Changes to a minibinder against an archaeal TrmB-domain protein

The target is an archaeal protein containing a transcription regulator TrmB C-terminal domain.

Target sequence: MVELFPTICGKNLNKQKKSIPDDYTDKNLVVITAFQRWHQELVDNMISNLEQLNVNDTHYIIEVPVVSQLSLLRRMRLDAIMRVGIRDYTIRERTVTVYTDKEEFKQKLGIKNEEEIHWFIVNTPTKSILARGSGVMSIDEITQFIS

Starting 69-residue binder: QNFFFLFFFFFFDDNEAVYLYENPDGSIEAEIEPSPGISEEESIKMMREILKRFPDDPDIVELLELLLQ

In silico complex, binder last:
């Protein structure tokens, strides 16, 4: 049975609404979910590893901060906090914040904890999950995937 | 290695506040941390002082205007 990536809606740090994976059509997609503030360093390390191996040439790469559901004003405030901390347009474009019930989000994706980052490689035409894991993909792991 | 701290406080909710940190390169970061227990009046005063210091930074201005609502 093929595991499918669910439709996840969020907004990037350039204030653009995004539907994951539907808005990412021309290339396959790497989705990196984060649940803790200290996860940012792990996400950055993983993206650095992916870019070292030119995965960004063949895949969209997005970061998805997963945040509890908040009122409109609180969402606007948190978005603004993140924008003060992330100024680069390209990083803002790839950072798609999802405000959701975290337990439902984890159940939809089979995520077992919020202590690690969790990543997914998605075939965007079919929405199938080609690979998944937790923690930072090493250079060796990425090499095996793209080979 | 040498960080300057730029603190302002407001109740994001009952238990958390937004902190601004100035990095050695002059960039500003924002973090949510446990509230330091200062009054709403003191928080508003600090936010207005930060607006005076960074009047041309649209991201900081947007954040502080949202916090002052």
């Amino acid at each position: 049975m093929v595991e499918l990536f669910p439709t996840i809606c969020g907004k990037n740090l350039n204030k653009q609404k995004k539907s994951i994976p539907d808005d990412y059509t021309d290339k396959n997609l790497v989705v990196i979910t984060a649940f803790q503030r200290w996860h940012q360093e792990l996400v950055d390390n993983m993206i650095s590893n992916l870019e070292q191996l030119n995965v960004n040439d063949t895949h969209y790469i997005i970061e998805v901060p997963v945040v509890s559901q908040l009122s409109l004003l609180r969402r606007m405030r948190l978005d603004a906090i993140m924008r003060v901390g992330i100024r680069d347009y390209t990083i803002r474009e790839r950072t798609v914040t999802v405000y959701t019930d975290k337990e439902e989000f984890k159940q939809k994706l089979g995520i077992k904890n919020e202590e690690e980052i969790h990543w997914f490689i998605v075939n965007t035409p079919t929405k199938s999950i080609l690979a998944r894991g937790s923690g930072v993909m090493s250079i060796d792991e990425i090499t095996q995937f793209i080979s | 290695q040498n960080f300057f701290f730029l603190f302002f406080f407001f109740f994001f909710d009952d238990n958390e506040a937004v902190y601004l940190y100035e990095n050695p390169d002059g960039s500003i970061e924002a973090e949510i941390e446990p509230s330091p227990g200062i009054s709403e009046e003191e928080s508003i005063k600090m936010m207005r002082e930060i607006l005076k210091r960074f009047p041309d930074d649209p991201d900081i201005v947007e954040l502080l205007e949202l916090l002052l609502q």

All structures and binding effects here are model predictions, not experimental findings.

Candidate 1 is D13W+I28Y+D59E+L63V, and its predicted affinity is far lower than that of the starting design, which remains the reference. In the starting binder's second helix, Asp59 forms salt bridges with target Arg83, Arg87 and Arg92, and Leu63 packs against target Ala80, Ile81 and Val84. The strand residues Asp13 and Ile28 only graze the target. Lengthening the acid or shortening the leucine could spoil the fit, but the variant has no reliable pose and no single change can be blamed.

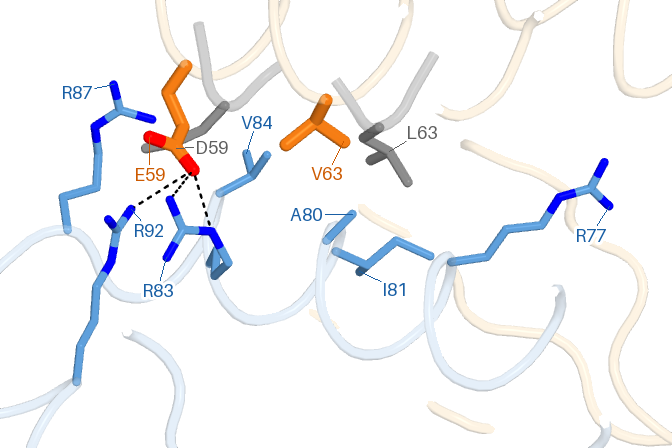
D59E and L63V near target Ala80, Ile81, Arg83, Val84, Arg87 and Arg92, with old side chains gray, new ones orange and target residues blue. Dashes in these pictures mark polar contacts in a single prediction; some don't hold up in repeat predictions, and the text doesn't count them.

Candidate 2 is L67M, and its modelled binding surpasses that of the reference. Leu67, late in the binder's second helix, lies against target Arg77. Methionine keeps that contact and adds a backbone hydrogen bond to the same arginine, perhaps because its flexible, unbranched side chain lets the helix settle closer. This becomes the reference.

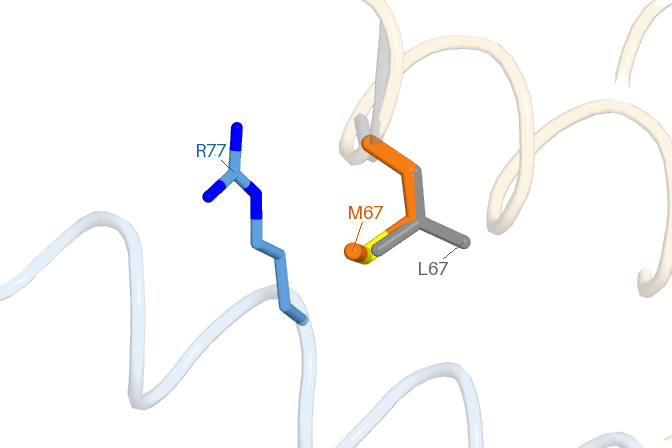
L67M beside target Arg77.

In candidate 3, L20Q+L66A, the binder's predicted hold on the target is much weaker. Alanine at binder position 66 retains the packing and backbone hydrogen bond with target Arg77 but gives up the leucine's contact with Met76. In the second strand, Leu20 brushes target Val84, whereas glutamine finds no lasting partner. The binder also adopts a different pose. The two effects cannot be separated here, and the reference stays.

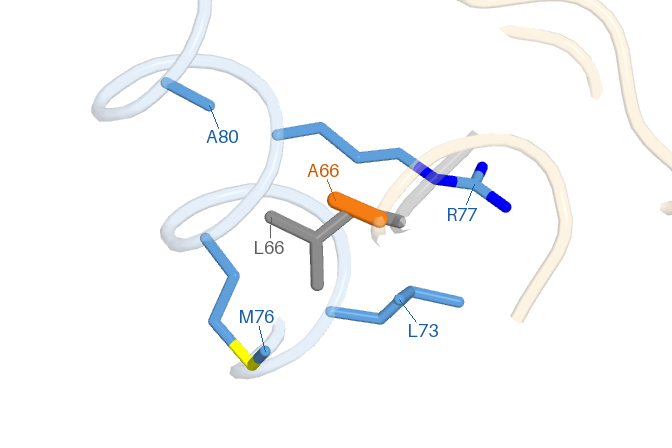
L66A with target Leu73, Met76, Arg77 and Ala80.

For candidate 4, I28N+E62D, computed affinity declines from the reference. Binder position 28 stays at the fringe of target Val84 and Arg87. In the second helix, Glu62 pairs with target Lys15, and aspartate loses that salt bridge. The shorter acid probably cannot reach, although the asparagine may also contribute. Neither change is kept.

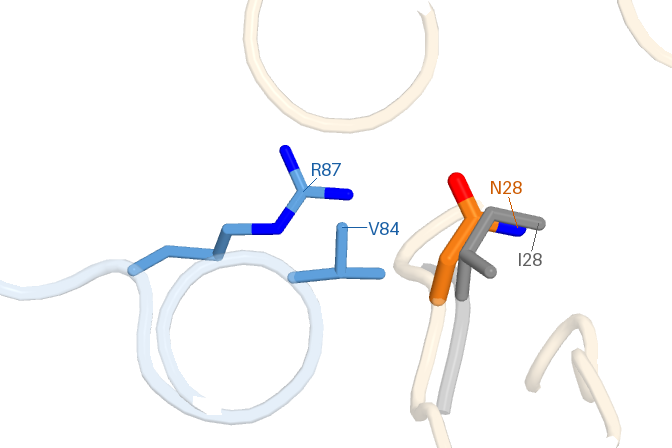
I28N near target Val84 and Arg87.

Candidate 5, D13E+I28D+E31Q+D59N, has a predicted affinity far below the reference's and is set aside. Binder positions 13 and 28 are marginal contacts in the reference, and Glu31 has no stable partner there. Asn59 removes the charge that engages target Arg83, Arg87 and Arg92. That is a plausible cause, but the changes come together and yield no dependable pose.

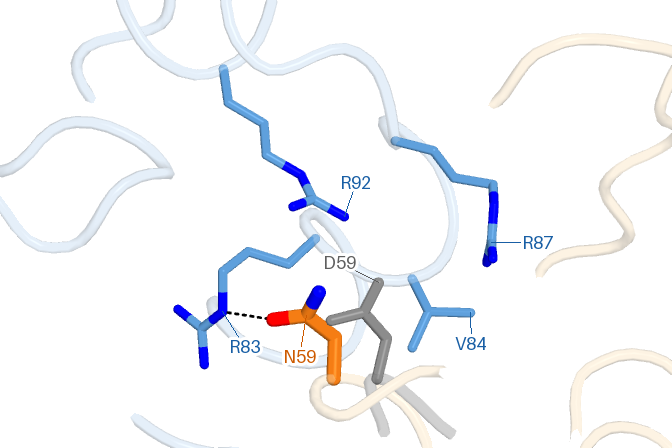
D59N with target Arg83, Val84, Arg87 and Arg92.

Candidate 6 is I28V, and its modelled binding resembles that of the reference, which is retained. In the binder's third strand, valine skims target Val84 and Arg87 just as isoleucine does. The missing methyl group apparently does little at the interface.

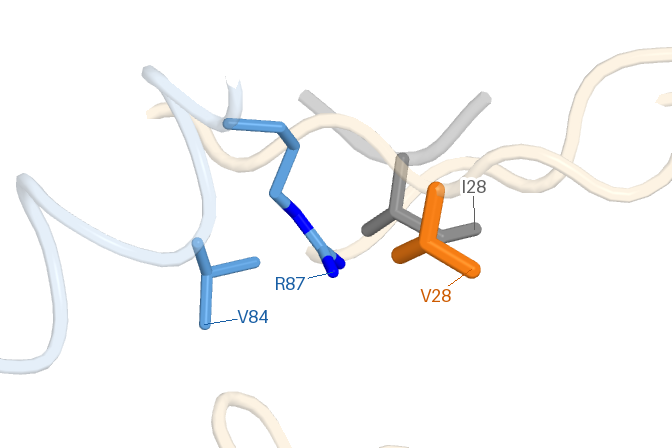
I28V near target Val84 and Arg87.

In candidate 7, F11V+I32W+L66Y+M67K, the predicted hold is much weaker, and the reference stands. All the replaced residues touch the target: Phe11 at Leu78 and Ile81, Ile32 at Arg37 and Ile81, and Leu66 and Met67 around Arg77. The changes shrink one hydrophobic side chain, enlarge two and put a positive charge near an arginine. No convincing pose emerges to show which matters most.

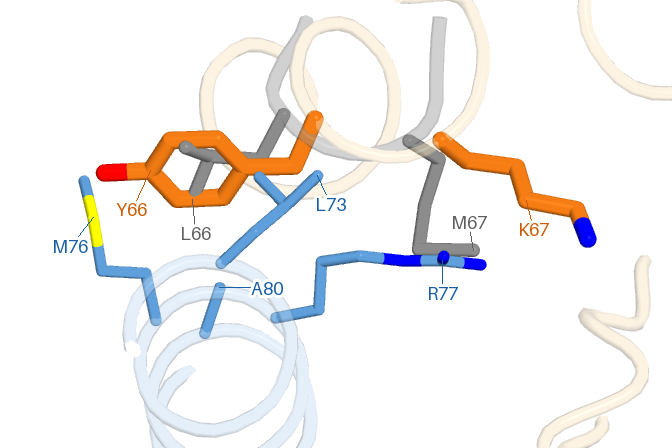
L66Y and M67K with target Leu73, Met76, Arg77 and Ala80.

For candidate 8, F4K+F11Y+S27I+L51K, computed affinity improves on the reference. Binder Ser27, in the third strand, has no steady contact, while isoleucine there rests against target Arg87, presumably along its aliphatic stem. Tyr11 loses the phenylalanine's packing on target Leu78 and Ile81, and binder Asp59 no longer packs against target Val84. Positions 4 and 51, in a loop and the first helix, have no lasting target contact before or after. With contacts both gained and lost, the benefit cannot be assigned to one change. The whole set enters the reference.

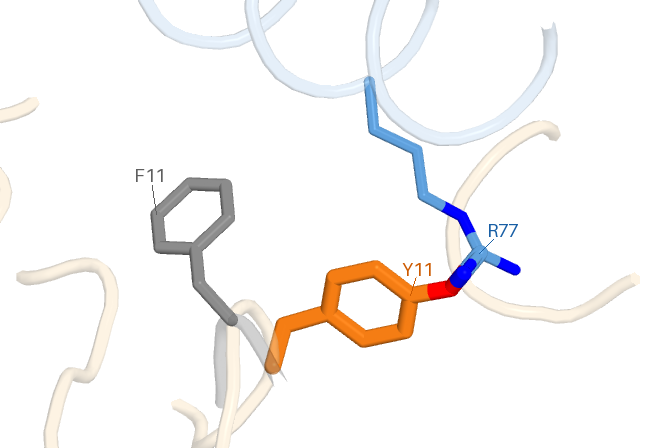
F11Y near target Arg77, with the old binder laid onto the new pose.

Candidate 9, E29T+I38V, shows higher predicted affinity than the reference and replaces it. Binder position 29, in the third strand, only brushes target Val84 as either residue, and loop position 38 makes no stable contact. The contacts do not explain the gain.

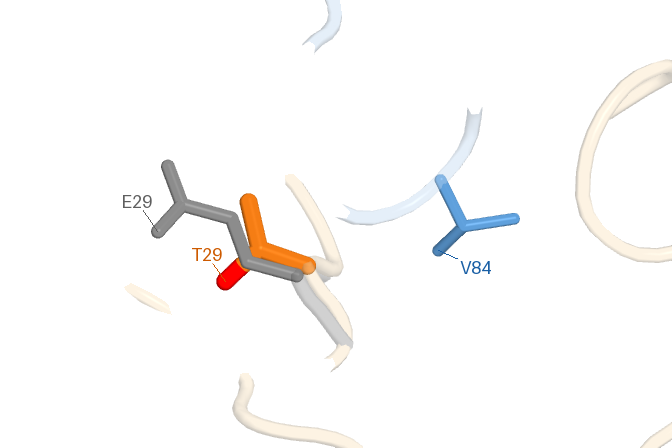
E29T near target Val84.

Candidate 10 is L66A alone, and its modelled binding exceeds that of the reference. As in candidate 3, alanine loses target Met76 while keeping the packing and backbone hydrogen bond with Arg77. This time the binder's terminal Gln69 gains a contact with target Leu73, so the smaller side chain may let the helix end approach. This casts suspicion on L20Q in candidate 3, though the background has also changed. Ala66 joins the reference.

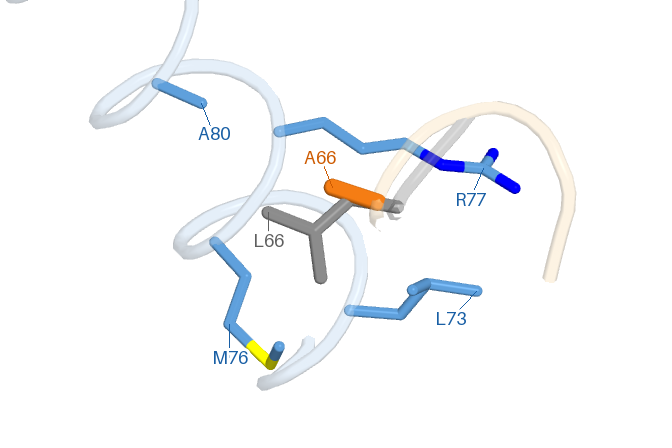
L66A alongside target Leu73, Met76, Arg77 and Ala80.

In candidate 11, A30I, the predicted hold is much weaker. Ala30, in the binder's third strand, sits against target Val84. Isoleucine touches Ile81 as well, but a backbone hydrogen bond that the reference makes between binder Ile28 and target Arg87 disappears. The extra bulk likely props the strand away from the target, so alanine stays.

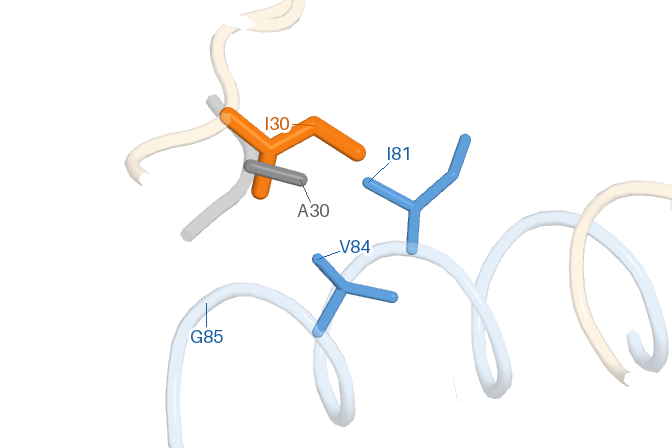
A30I with target Ile81, Val84 and Gly85.

For candidate 12, Q69W, computed affinity falls below the reference. Gln69, at the binder's tip, packs against target Leu73, whereas tryptophan leaves that residue and only grazes Arg77. The large ring seems unable to use the glutamine's position, and the change is dropped.

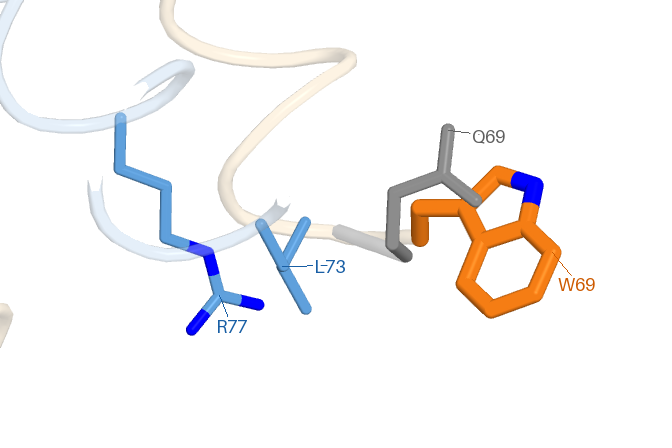
Q69W with target Leu73 and Arg77.

Candidate 13, L63Q, has far lower predicted affinity than the reference and is discarded. Binder Leu63 covers the nonpolar patch of target Ala80, Ile81 and Val84, and with glutamine there is no reliable pose. A polar amide would probably shed water here without finding hydrogen-bond partners in return.

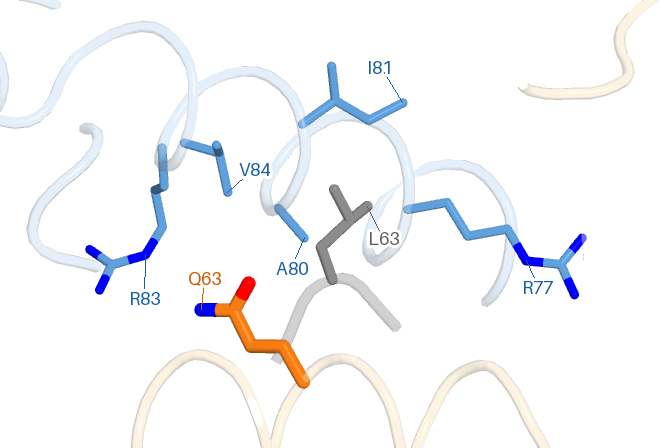
L63Q with target Arg77, Ala80, Ile81, Arg83 and Val84, the variant laid onto the earlier design's pose.

Candidate 14 is E62K, and its modelled binding trails the reference by a wide margin. By now binder Glu62 forms salt bridges with target Arg83 as well as Lys15. Lysine makes no lasting contact and the pose shifts, consistent with repulsion replacing attraction. Together with candidate 4, this suggests that both charge and reach matter. Glutamate stays.

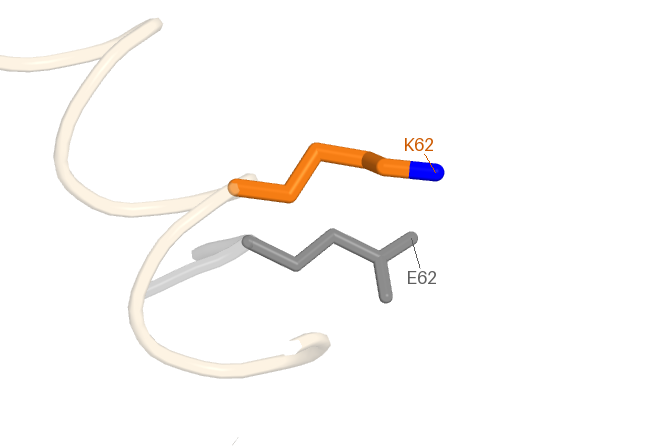
E62K with the old binder laid onto the new pose and no target residue close enough to be drawn.

In candidate 15, F54Y+A66L, the predicted hold is weaker, and the reference is unchanged. Binder loop position 54 has no steady target contact as either residue. Leu66 recovers target Met76, but binder Gln69 loses target Leu73. This reverses the trade in candidate 10 and supports a small residue at 66, although an effect of Tyr54 cannot be excluded.

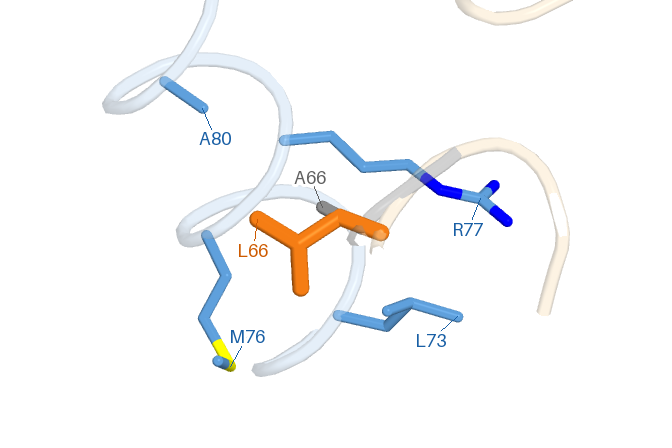
A66L with target Leu73, Met76, Arg77 and Ala80.

For candidate 16, M67F, computed affinity is about level with the reference. Phenylalanine packs against target Arg77 and reaches Ile81, and binder Asp59 gains packing on target Arg87. However, the backbone hydrogen bond from position 67 to Arg77 is lost. These effects may cancel, and methionine is retained.

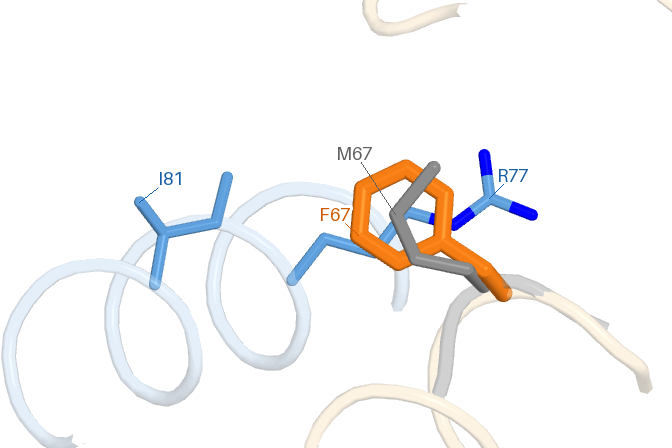
M67F with target Arg77 and Ile81.

Candidate 17, M67K, has a predicted affinity well below the reference's and is not kept. Lysine preserves the backbone hydrogen bond to target Arg77 but replaces methionine's packing with a positive charge close to that arginine. Binder Gln69 also loses target Leu73. Since lysine and methionine are similar in shape, repulsion is the likely cause, and it may have contributed in candidate 7.

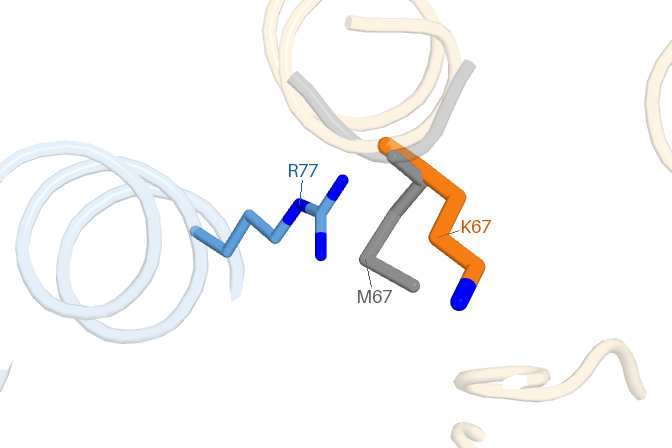
M67K beside target Arg77.

Candidate 18 is D57N, and its modelled binding falls far behind the reference. Asp57, in the loop before the binder's second helix, forms a salt bridge with target Arg87, which asparagine scarcely touches. Binder Ile28 also loses its backbone hydrogen bond to Arg87, and binder Phe12 comes off target Ile81. The charge appears to hold the arginine and the binder's sheet in place, so aspartate stays.

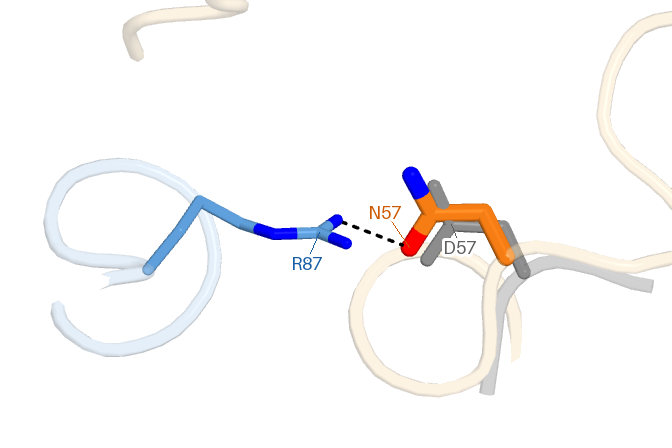
D57N beside target Arg87.

The best design is candidate 10, which carries F4K+F11Y+S27I+E29T+I38V+L51K+L66A+L67M. It is predicted to bind far better than the start, with a confidently modelled interface.

Final sequence: QNFKFLFFFFYFDDNEAVYLYENPDGIITAEIEPSPGVSEEESIKMMREIKKRFPDDPDIVELLEAMLQ

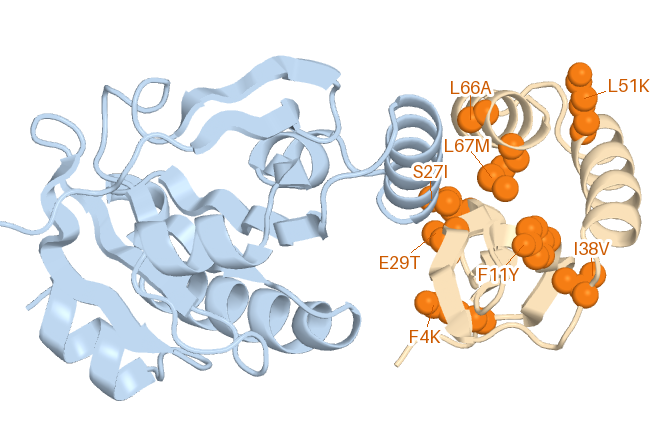
The whole final complex, with the target pale blue, the binder pale orange and side chains that differ from the start as orange spheres.

The predictions favor a binder that covers the target's helical patch of Ala80, Ile81 and Val84 with nonpolar side chains and meets the surrounding positive charges with acids. Binder Leu63 is central, supported by Phe12, Val18, Ile32 and Ile60, while position 30 does best small. Among the acids, single changes support Asp57, facing target Arg87, and Glu62, facing Lys15 and Arg83. Binder Asp59 bridges target Arg83, Arg87 and Arg92, though it is never changed alone. Binder Asp13 and Glu16 also pair with target Arg74 and Arg37 in the final model.

Beside target Arg77, the predictions favor alanine at binder position 66 and methionine or phenylalanine at 67, with Gln69 reaching target Leu73. Position 28 bonds to target Arg87 through its backbone and tolerates valine. They disfavor a polar residue at 63, bulk at 30 or 69, loss of the charge at 57, and lysine at 62 or 67.